# Mutating a minibinder against a MerR-family regulator

The target is a MerR-family DNA-binding transcriptional regulator from Actinomycetes, or possibly one domain of it. The site is a helical surface of mixed charged, polar and hydrophobic residues, which our 66-residue minibinder meets with two helices.

Target sequence: MSISDAAAMAGVTAHTLRYYERVALLDPVAKNEAGRRRFTERDLARIEFISRLRATGMPIRQVRRYVELIRAGEHTEPERIALLEAHRLTVKTRLAEIQASLDTIDSKIANYRTKRVRRIS

Starting binder: MSPEVRRVLRQMRELERDFLEALRRAIRSGNARGVEYLVEYYRQPSRTLMRMLLRAVLRENGVDVD

Predicted starting complex, target first:
């Protein structure tokens, strides 16, 4: 598939995919006879996972480390697990922060509704 | 104890449990780099939950922190 198709399927821009290639987050992508990139399903799966890690706040340096571990082979799986477990802790805490913010918003809405009811009555 | 304080304390206990479980697994397997990642990454979520706890306690005592 083309770079435009791969970007759309992964929910990122073509600019982002070229950036991922430039910083070595992707394996070199095969080119067709016209010199245009042809992304495979394996390429897409990695792009989607990298994008998910980035969207949940993993710094690019740590994403690159994860990819380096994949390239090094199966023996690095314990390191990869630990890295993802560490990131999971961060993501769970961000979810807690978002929930607390929503609770604050709900309280403000309720307070405004109470003020309007009192003023009309 | 307010429901908000109770909720944050539960979240702190869960974070600690998950961290120690992951840490124990890394130590048992001789995964020194895994230990390094876990220790480094634990700092930020731990600080975040401590800050949330402080705010919850202050709110429970009538202090506006928003």
């Amino acid at each position: 598939m083309s770079i435009s198709d791969a970007a759309a399927m992964a929910g990122v821009t073509a600019h982002t995919l070229r950036y991922y290639e430039r910083v070595a987050l992707l394996d070199p992508v095969a080119k067709n006879e016209a010199g245009r990139r042809r992304f495979t399903e394996r390429d897409l799966a990695r792009i989607e996972f990298i994008s998910r890690l980035r969207a949940t706040g993993m710094p690019i340096r740590q994403v690159r480390r994860y990819v380096e571990l994949i390239r090094a082979g199966e023996h690095t799986e314990p390191e990869r697990i630990a890295l993802l477990e560490a990131h999971r802790l961060t993501v769970k805490t961000r979810l807690a922060e978002i929930q607390a913010s929503l609770d604050t918003i709900d309280s403000k809405i309720a307070n405004y509704r109470t003020k309007r009811v009192r003023r009309i009555s | 104890m307010s429901p908000e304080v109770r909720r944050v304390l539960r979240q702190m206990r869960e974070l600690e449990r998950d961290f120690l479980e992951a840490l124990r697994r890394a130590i048992r397997s001789g995964n020194a780099r895994g230990v390094e990642y876990l220790v480094e990454y634990y700092r930020q979520p731990s600080r975040t939950l401590m800050r949330m706890l402080l705010r919850a306690v202050l709110r429970e005592n009538g202090v506006d922190v928003d």

All structures and binding effects here are computed predictions, not experimental findings. Each round mutates the parent sequence, meaning the best binder so far.

## L54Q

Leu54, in the binder's second helix, has no consistent target contact. Is there any binding penalty from L54Q?

Yes, a penalty is predicted, and the variant cannot be placed reliably on the target. The contacts do not explain the loss.

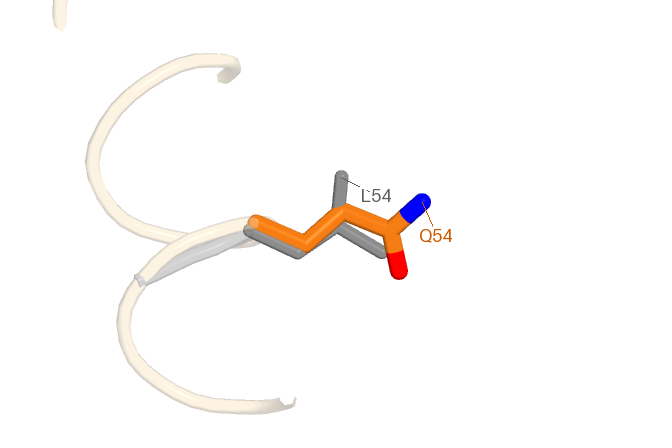
L54Q overlaid on the parent's pose, with the old side chain gray and the new orange; target residues, blue elsewhere, are too distant to draw. Throughout, dashed lines are the polar contacts of just the one model drawn; the text counts only contacts that most of the models share.

## N31F+Y41H

Binder loop residue Asn31 rests against target Pro78 and hydrogen-bonds to its backbone. Binder Tyr41, in the second helix, touches target Ala86 and hydrogen-bonds to Gln62. Is N31F+Y41H predicted to bind more strongly?

No, it appears to bind more weakly, with an uncertain pose. Losing the original hydrogen bonds may matter, but either mutation could be responsible.

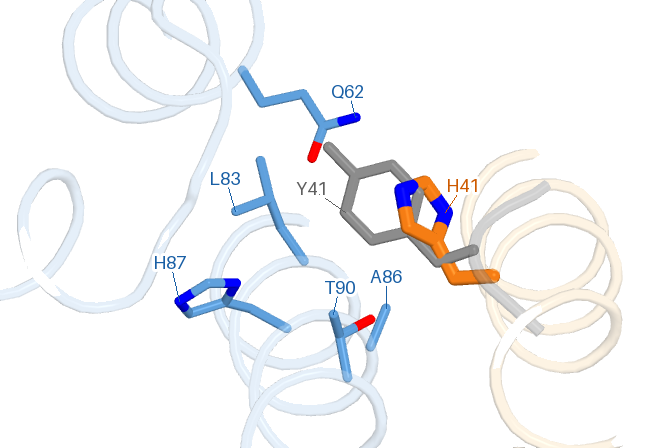
Y41H with target Gln62, Leu83, Ala86, His87 and Thr90.

## Q11F+L49N

In the binder's first helix, Gln11 grazes target Ala96; in its second, Leu49 lies against target Thr93. What is the binding consequence of Q11F+L49N?

Reduced binding is predicted, without a dependable pose. The phenylalanine may crowd the interface, or polar asparagine may replace leucine's packing poorly.

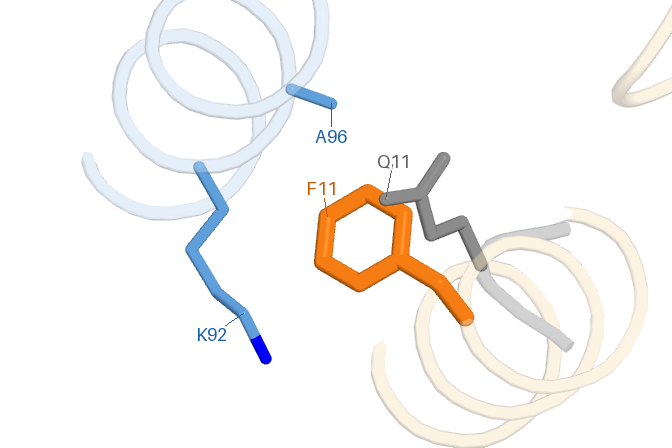
Q11F overlaid on the parent's pose, with target Lys92 and Ala96.

## E60A

Glu60, late in the binder's second helix, makes no lasting target contact. Would swapping the parent sequence for E60A improve our hit?

No, the modelled change is lateral. Alanine does not engage the target either, which probably explains why. The parent sequence stays.

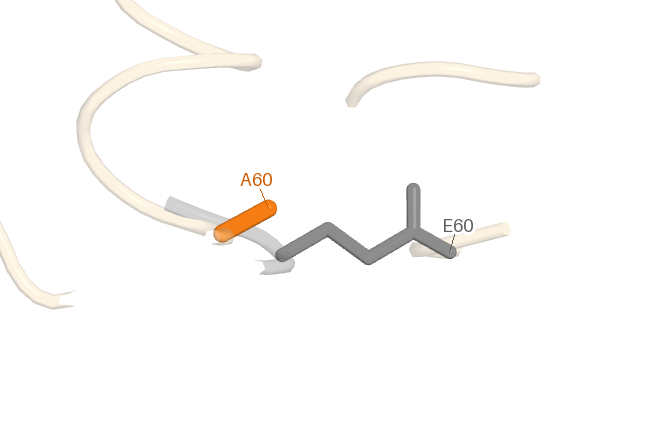
E60A, with no target residue near enough to draw.

## L15W+Q44R

Binder Leu15, in the first helix, meets target Leu89, while binder Gln44, in the second, just brushes target Thr90. True or false: L15W+Q44R would boost affinity?

False; predicted affinity goes down, and the binding arrangement is unclear. Tryptophan may fit less well than leucine, though the arginine could also contribute.

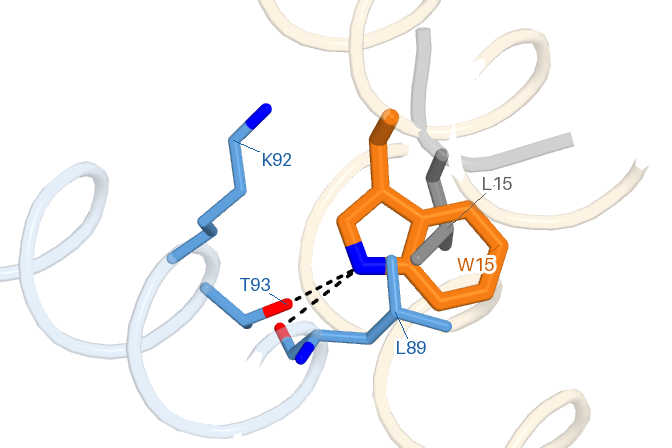
L15W with target Leu89, Lys92 and Thr93.

## L15H+Y37L

Binder Leu15 touches target Leu89. Binder Tyr37, in the second helix, hydrogen-bonds to target Arg65 and Glu79 and leans on Glu79 and Leu83. Does L15H+Y37L carry a binding penalty?

Yes, the prediction shows one, and no trustworthy pose emerges. Leucine lacks tyrosine's hydroxyl and histidine makes a hydrophobic contact more polar, so both are plausible costs.

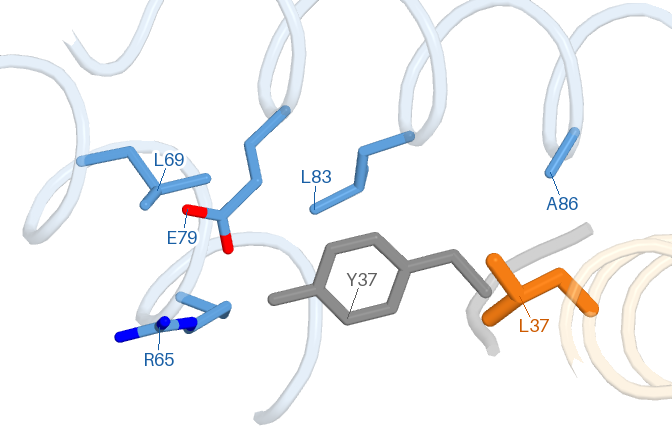
Y37L overlaid on the parent's pose, with target Arg65, Leu69, Glu79, Leu83 and Ala86.

## R33G+G34I

Early in the binder's second helix, Arg33 touches target Glu79 but sits near the like charge of target Arg65. Its neighbour Gly34 skims target Ala82. Is R33G+G34I predicted to bind more strongly?

No, it appears weaker, and its placement is doubtful. Glycine may loosen the helix, or isoleucine may lack room, outweighing any relief from repulsion.

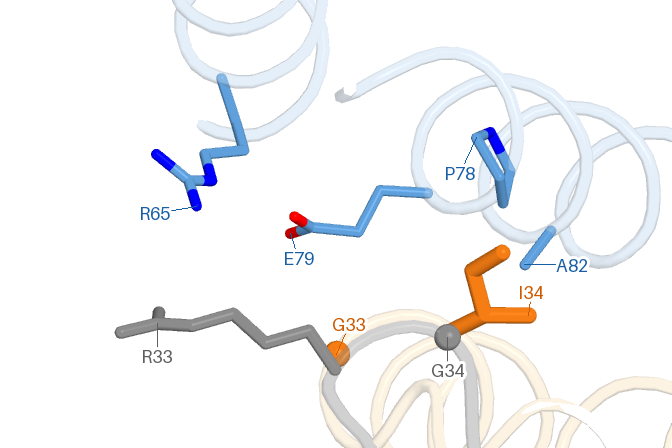
R33G+G34I overlaid on the parent's pose, with target Arg65, Pro78, Glu79 and Ala82.

## N31S+Y41E

Recall that binder Asn31 hydrogen-bonds to target Pro78, and binder Tyr41 contacts target Gln62 and Ala86. How would you summarise the effect of N31S+Y41E?

Computed binding is reduced, with no settled pose. Serine may fall short of the target backbone, or charged glutamate may be costly to bury.

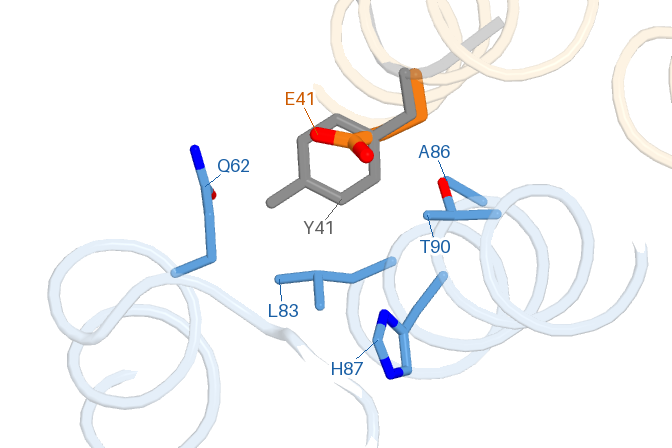
Y41E overlaid on the parent's pose, with target Gln62, Leu83, Ala86, His87 and Thr90.

## E40G

Glu40, in the binder's second helix, has no regular partner on the target. Would switching to E40G improve our hit?

No, it is predicted to be a sideways move, although an unreliable pose leaves some doubt. The side chain seems dispensable, but we keep the parent sequence.

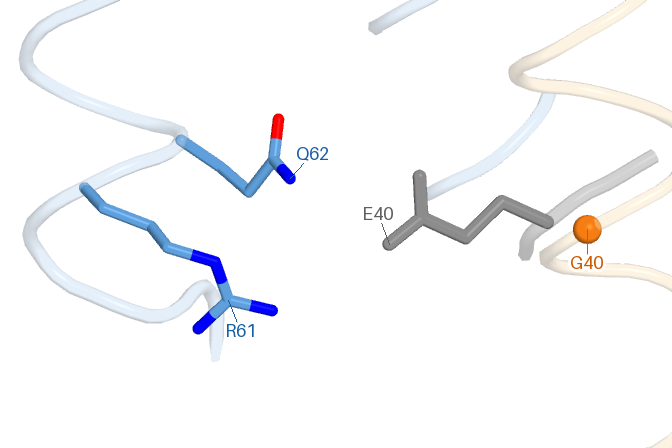
E40G with target Arg61 and Gln62.

## Y37K

Binder Tyr37 links target Arg65 and Glu79 while touching Leu83. True or false: Y37K would raise affinity?

False; modelled affinity falls, and the pose becomes uncertain. Lysine, like leucine earlier, cannot supply a ring and a hydroxyl, which this patch may need together.

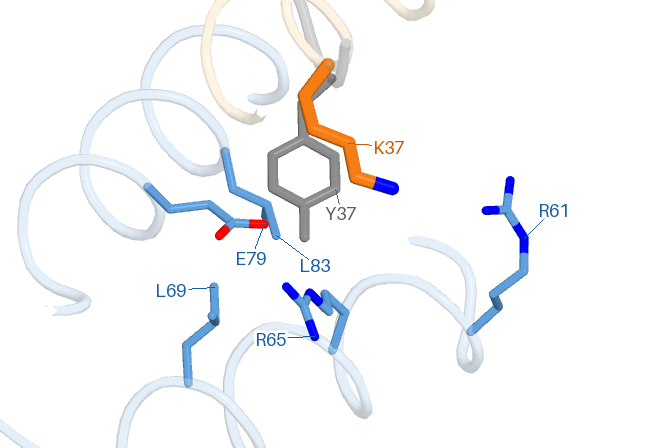
Y37K with target Arg61, Arg65, Leu69, Glu79 and Leu83.

## E40D+P45N

Binder Glu40 has no stable target contact, whereas Pro45, in the same helix, sits against target Leu89, Thr90 and Thr93. Any binding penalty from E40D+P45N?

None; the predicted bonus is large, and this becomes the parent sequence. Binder Asp40 remains unengaged, while Asn45 touches and hydrogen-bonds to both target threonines. Binder Glu14 gains a salt bridge to target Lys92, and binder Gln11 settles against target Ala96. Binder Tyr41 trades target Gln62 for His87, and binder Tyr37 loses its bond to target Arg65.

Replacing proline may relax the helix while offering an amide to the threonine hydroxyls, but neither mutation is tested alone.

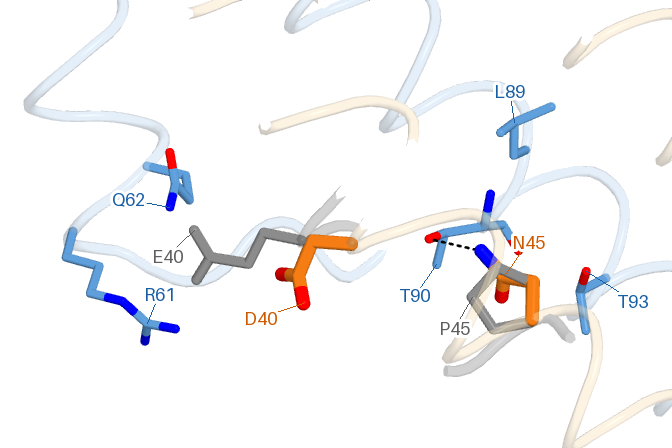
E40D+P45N with target Arg61, Gln62, Leu89, Thr90 and Thr93.

## N31A+E60A

Binder Asn31 still touches and hydrogen-bonds to target Pro78, and binder Glu60 still lacks a partner. Is N31A+E60A predicted to bind more strongly?

Yes, it appears stronger, and both mutations join the parent sequence. Binder Ala31 loses the hydrogen bond but stays against target Pro78, now joined by binder Ser29. Binder Tyr37 regains its bond to target Arg65.

Since E60A alone is neutral in the earlier parent, N31A is the likelier contributor. A small nonpolar side chain may let the loop settle closer.

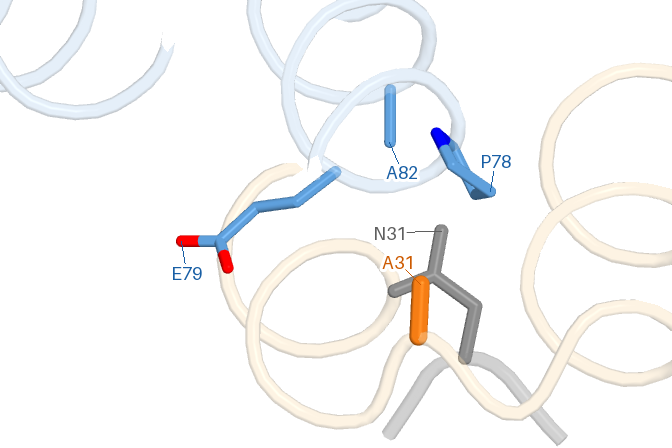
N31A with target Pro78, Glu79 and Ala82.

## A22Y+R59E

Binder Ala22, in the first helix, touches target Glu85; binder Arg59, in the second, hydrogen-bonds to target Thr104. Would adopting A22Y+R59E improve our hit?

No, the computed change is lateral, so the parent sequence stands. Binder Tyr22 contacts target Glu85 and Leu89 and hydrogen-bonds to Arg88, while binder Glu59 scarcely reaches target Thr104. Gain and loss may cancel, or both may be minor.

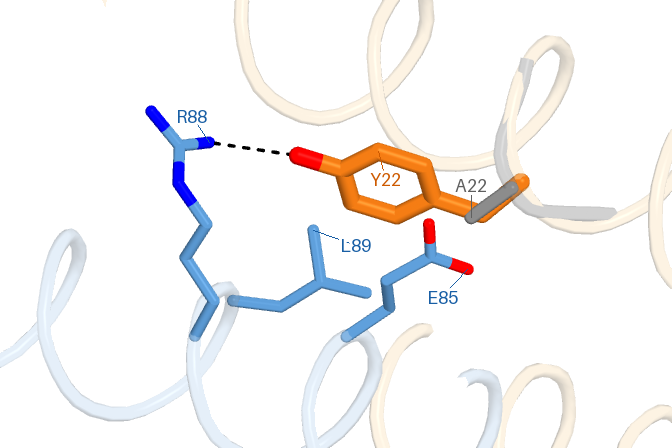
A22Y with target Glu85, Arg88 and Leu89.

## Y41A

In the current parent, binder Tyr41 lies against target Leu89 and Thr90 and hydrogen-bonds to Thr93. True or false: Y41A would boost affinity?

True; predicted affinity goes up, and Y41A is carried forward. Binder Ala41 touches only target Ala86, and binder Arg7 loses contact with target Gln99. The contacts alone do not explain the gain; perhaps small, helix-favoring alanine lets the helices fit together more easily.

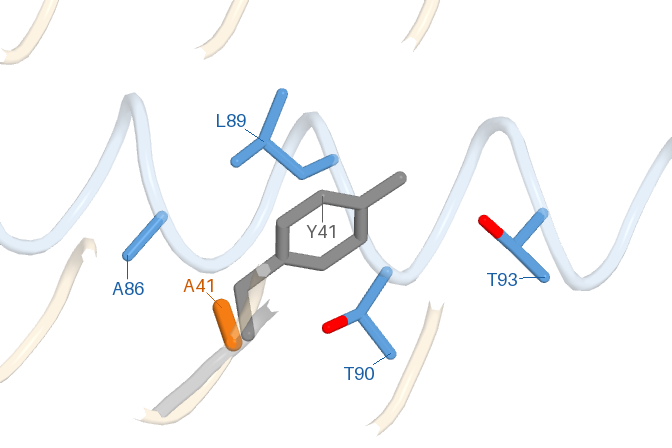
Y41A with target Ala86, Leu89, Thr90 and Thr93.

## M52K

Met52, in the binder's second helix, covers target Ala96 and Glu97. Is there a binding penalty from M52K?

Yes, one is predicted. Binder Lys52 touches target Glu97 without forming a salt bridge and gives up Ala96. Binder Asn45 picks up a hydrogen bond to target Thr93, but binder Arg7 loses its salt bridge to target Asp103, and binder Thr48 leaves target Glu97. Hydrophobic packing seems more useful here than an opposite charge.

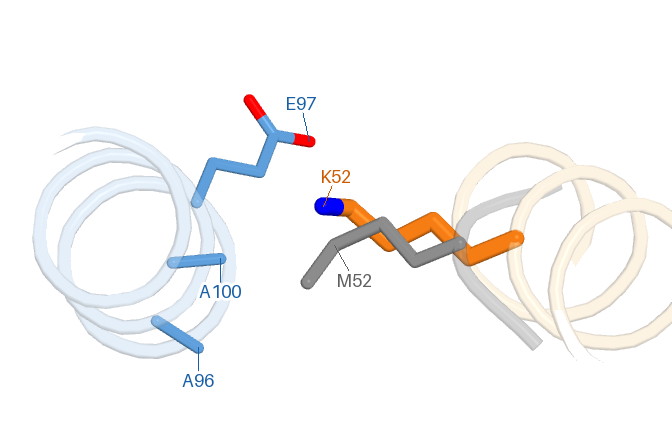
M52K with target Ala96, Glu97 and Ala100.

## L15F+N45Y

Binder Leu15 meets target Leu89, while binder Asn45 hydrogen-bonds to target Thr90 and also touches Thr93. Is L15F+N45Y predicted to bind more strongly?

No, it appears weaker. Binder Phe15 keeps the leucine contact, but Tyr45 loses the hydrogen bond and only grazes target Thr93, which binder Leu49 no longer touches. The bulky tyrosine may fit the threonines poorly, though its effect is not isolated.

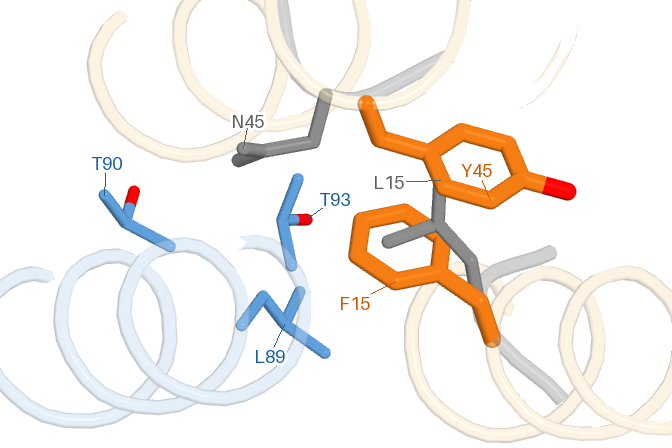
L15F+N45Y with target Leu89, Thr90 and Thr93.

## L49I

Binder Leu49 rests on target Thr93. What does L49I mean for binding?

Predicted binding is essentially unaltered, and the parent sequence stays. Isoleucine keeps the same contact, suggesting that either hydrophobic shape serves.

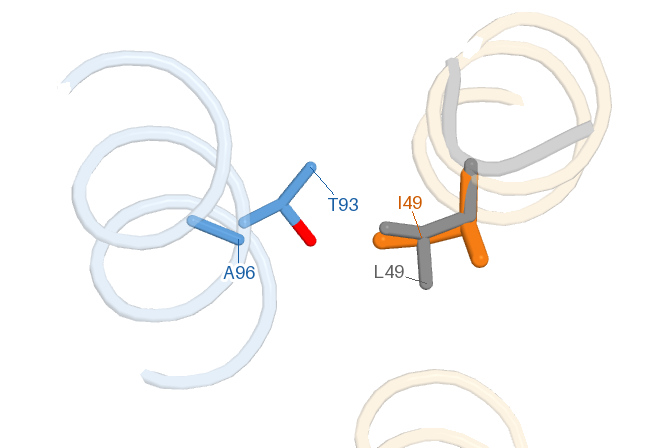
L49I with target Thr93 and Ala96.

## A41Q+L49I

Binder Ala41 and Leu49 touch target Ala86 and Thr93, respectively. Would swapping the parent sequence for A41Q+L49I improve our hit?

No, it is a predicted setback. Both contacts persist, and binder Gln41 adds a hydrogen bond to target Thr90. Binder Arg33 and Tyr37, however, let go of target Glu79, which instead bonds to the backbone of binder Ala32. Binder Glu4 also approaches the like charge of target Asp103.

Because L49I alone is neutral, glutamine is the likely cause, perhaps because its bulk shifts the binder.

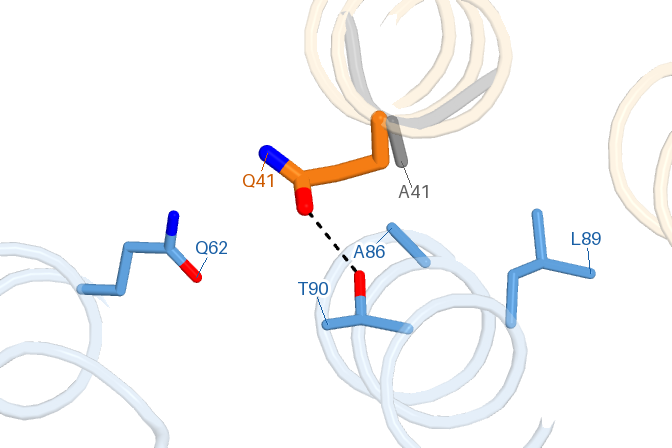
A41Q with target Gln62, Ala86, Leu89 and Thr90.

## What this target wants from a binder

The best design is N31A+E40D+Y41A+P45N+E60A. It is predicted to bind far better than the start, with a confidently modelled interface.

Final binder: MSPEVRRVLRQMRELERDFLEALRRAIRSGAARGVEYLVDAYRQNSRTLMRMLLRAVLRANGVDVD

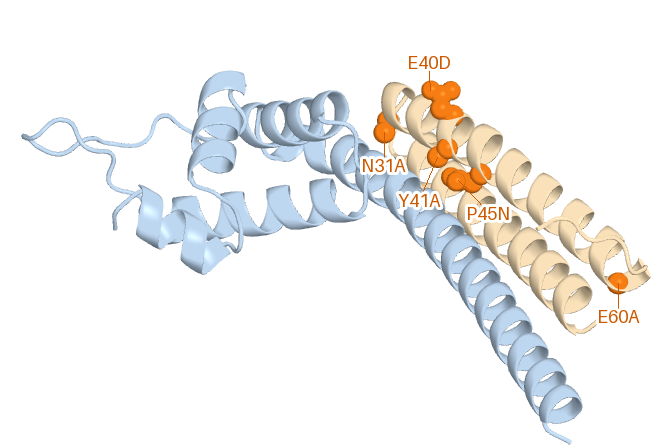
The final complex, with the target pale blue, the binder pale orange and mutated side chains as orange spheres.

At the centre, the predictions favor a small side chain at binder position 41, facing target Ala86, and a compact hydrogen-bonding one at 45, facing target Thr90 and Thr93, although Asn45 is only tested alongside Asp40. Near the loop they favor binder Ala31 against target Pro78, and binder Tyr37 against target Arg65, Glu79 and Leu83.

The modelled interface also keeps hydrophobic side chains: binder Leu15 and Phe19 on target Leu89, leucine or isoleucine at binder position 49 on target Thr93, and binder Met52 on target Ala96. Salt bridges join binder Arg7 to target Asp103, binder Asp18 to target Arg88 and Lys92, and binder Arg25 to target Glu85, though no round mutates these.

The predictions disfavor lysine at binder positions 37 and 52, glutamine at 54 and larger residues at 41. Paired mutations also cast doubt on aromatic rings at 15 and 45. Overall, they seem to favor a good fit between the helices over simply adding contacts.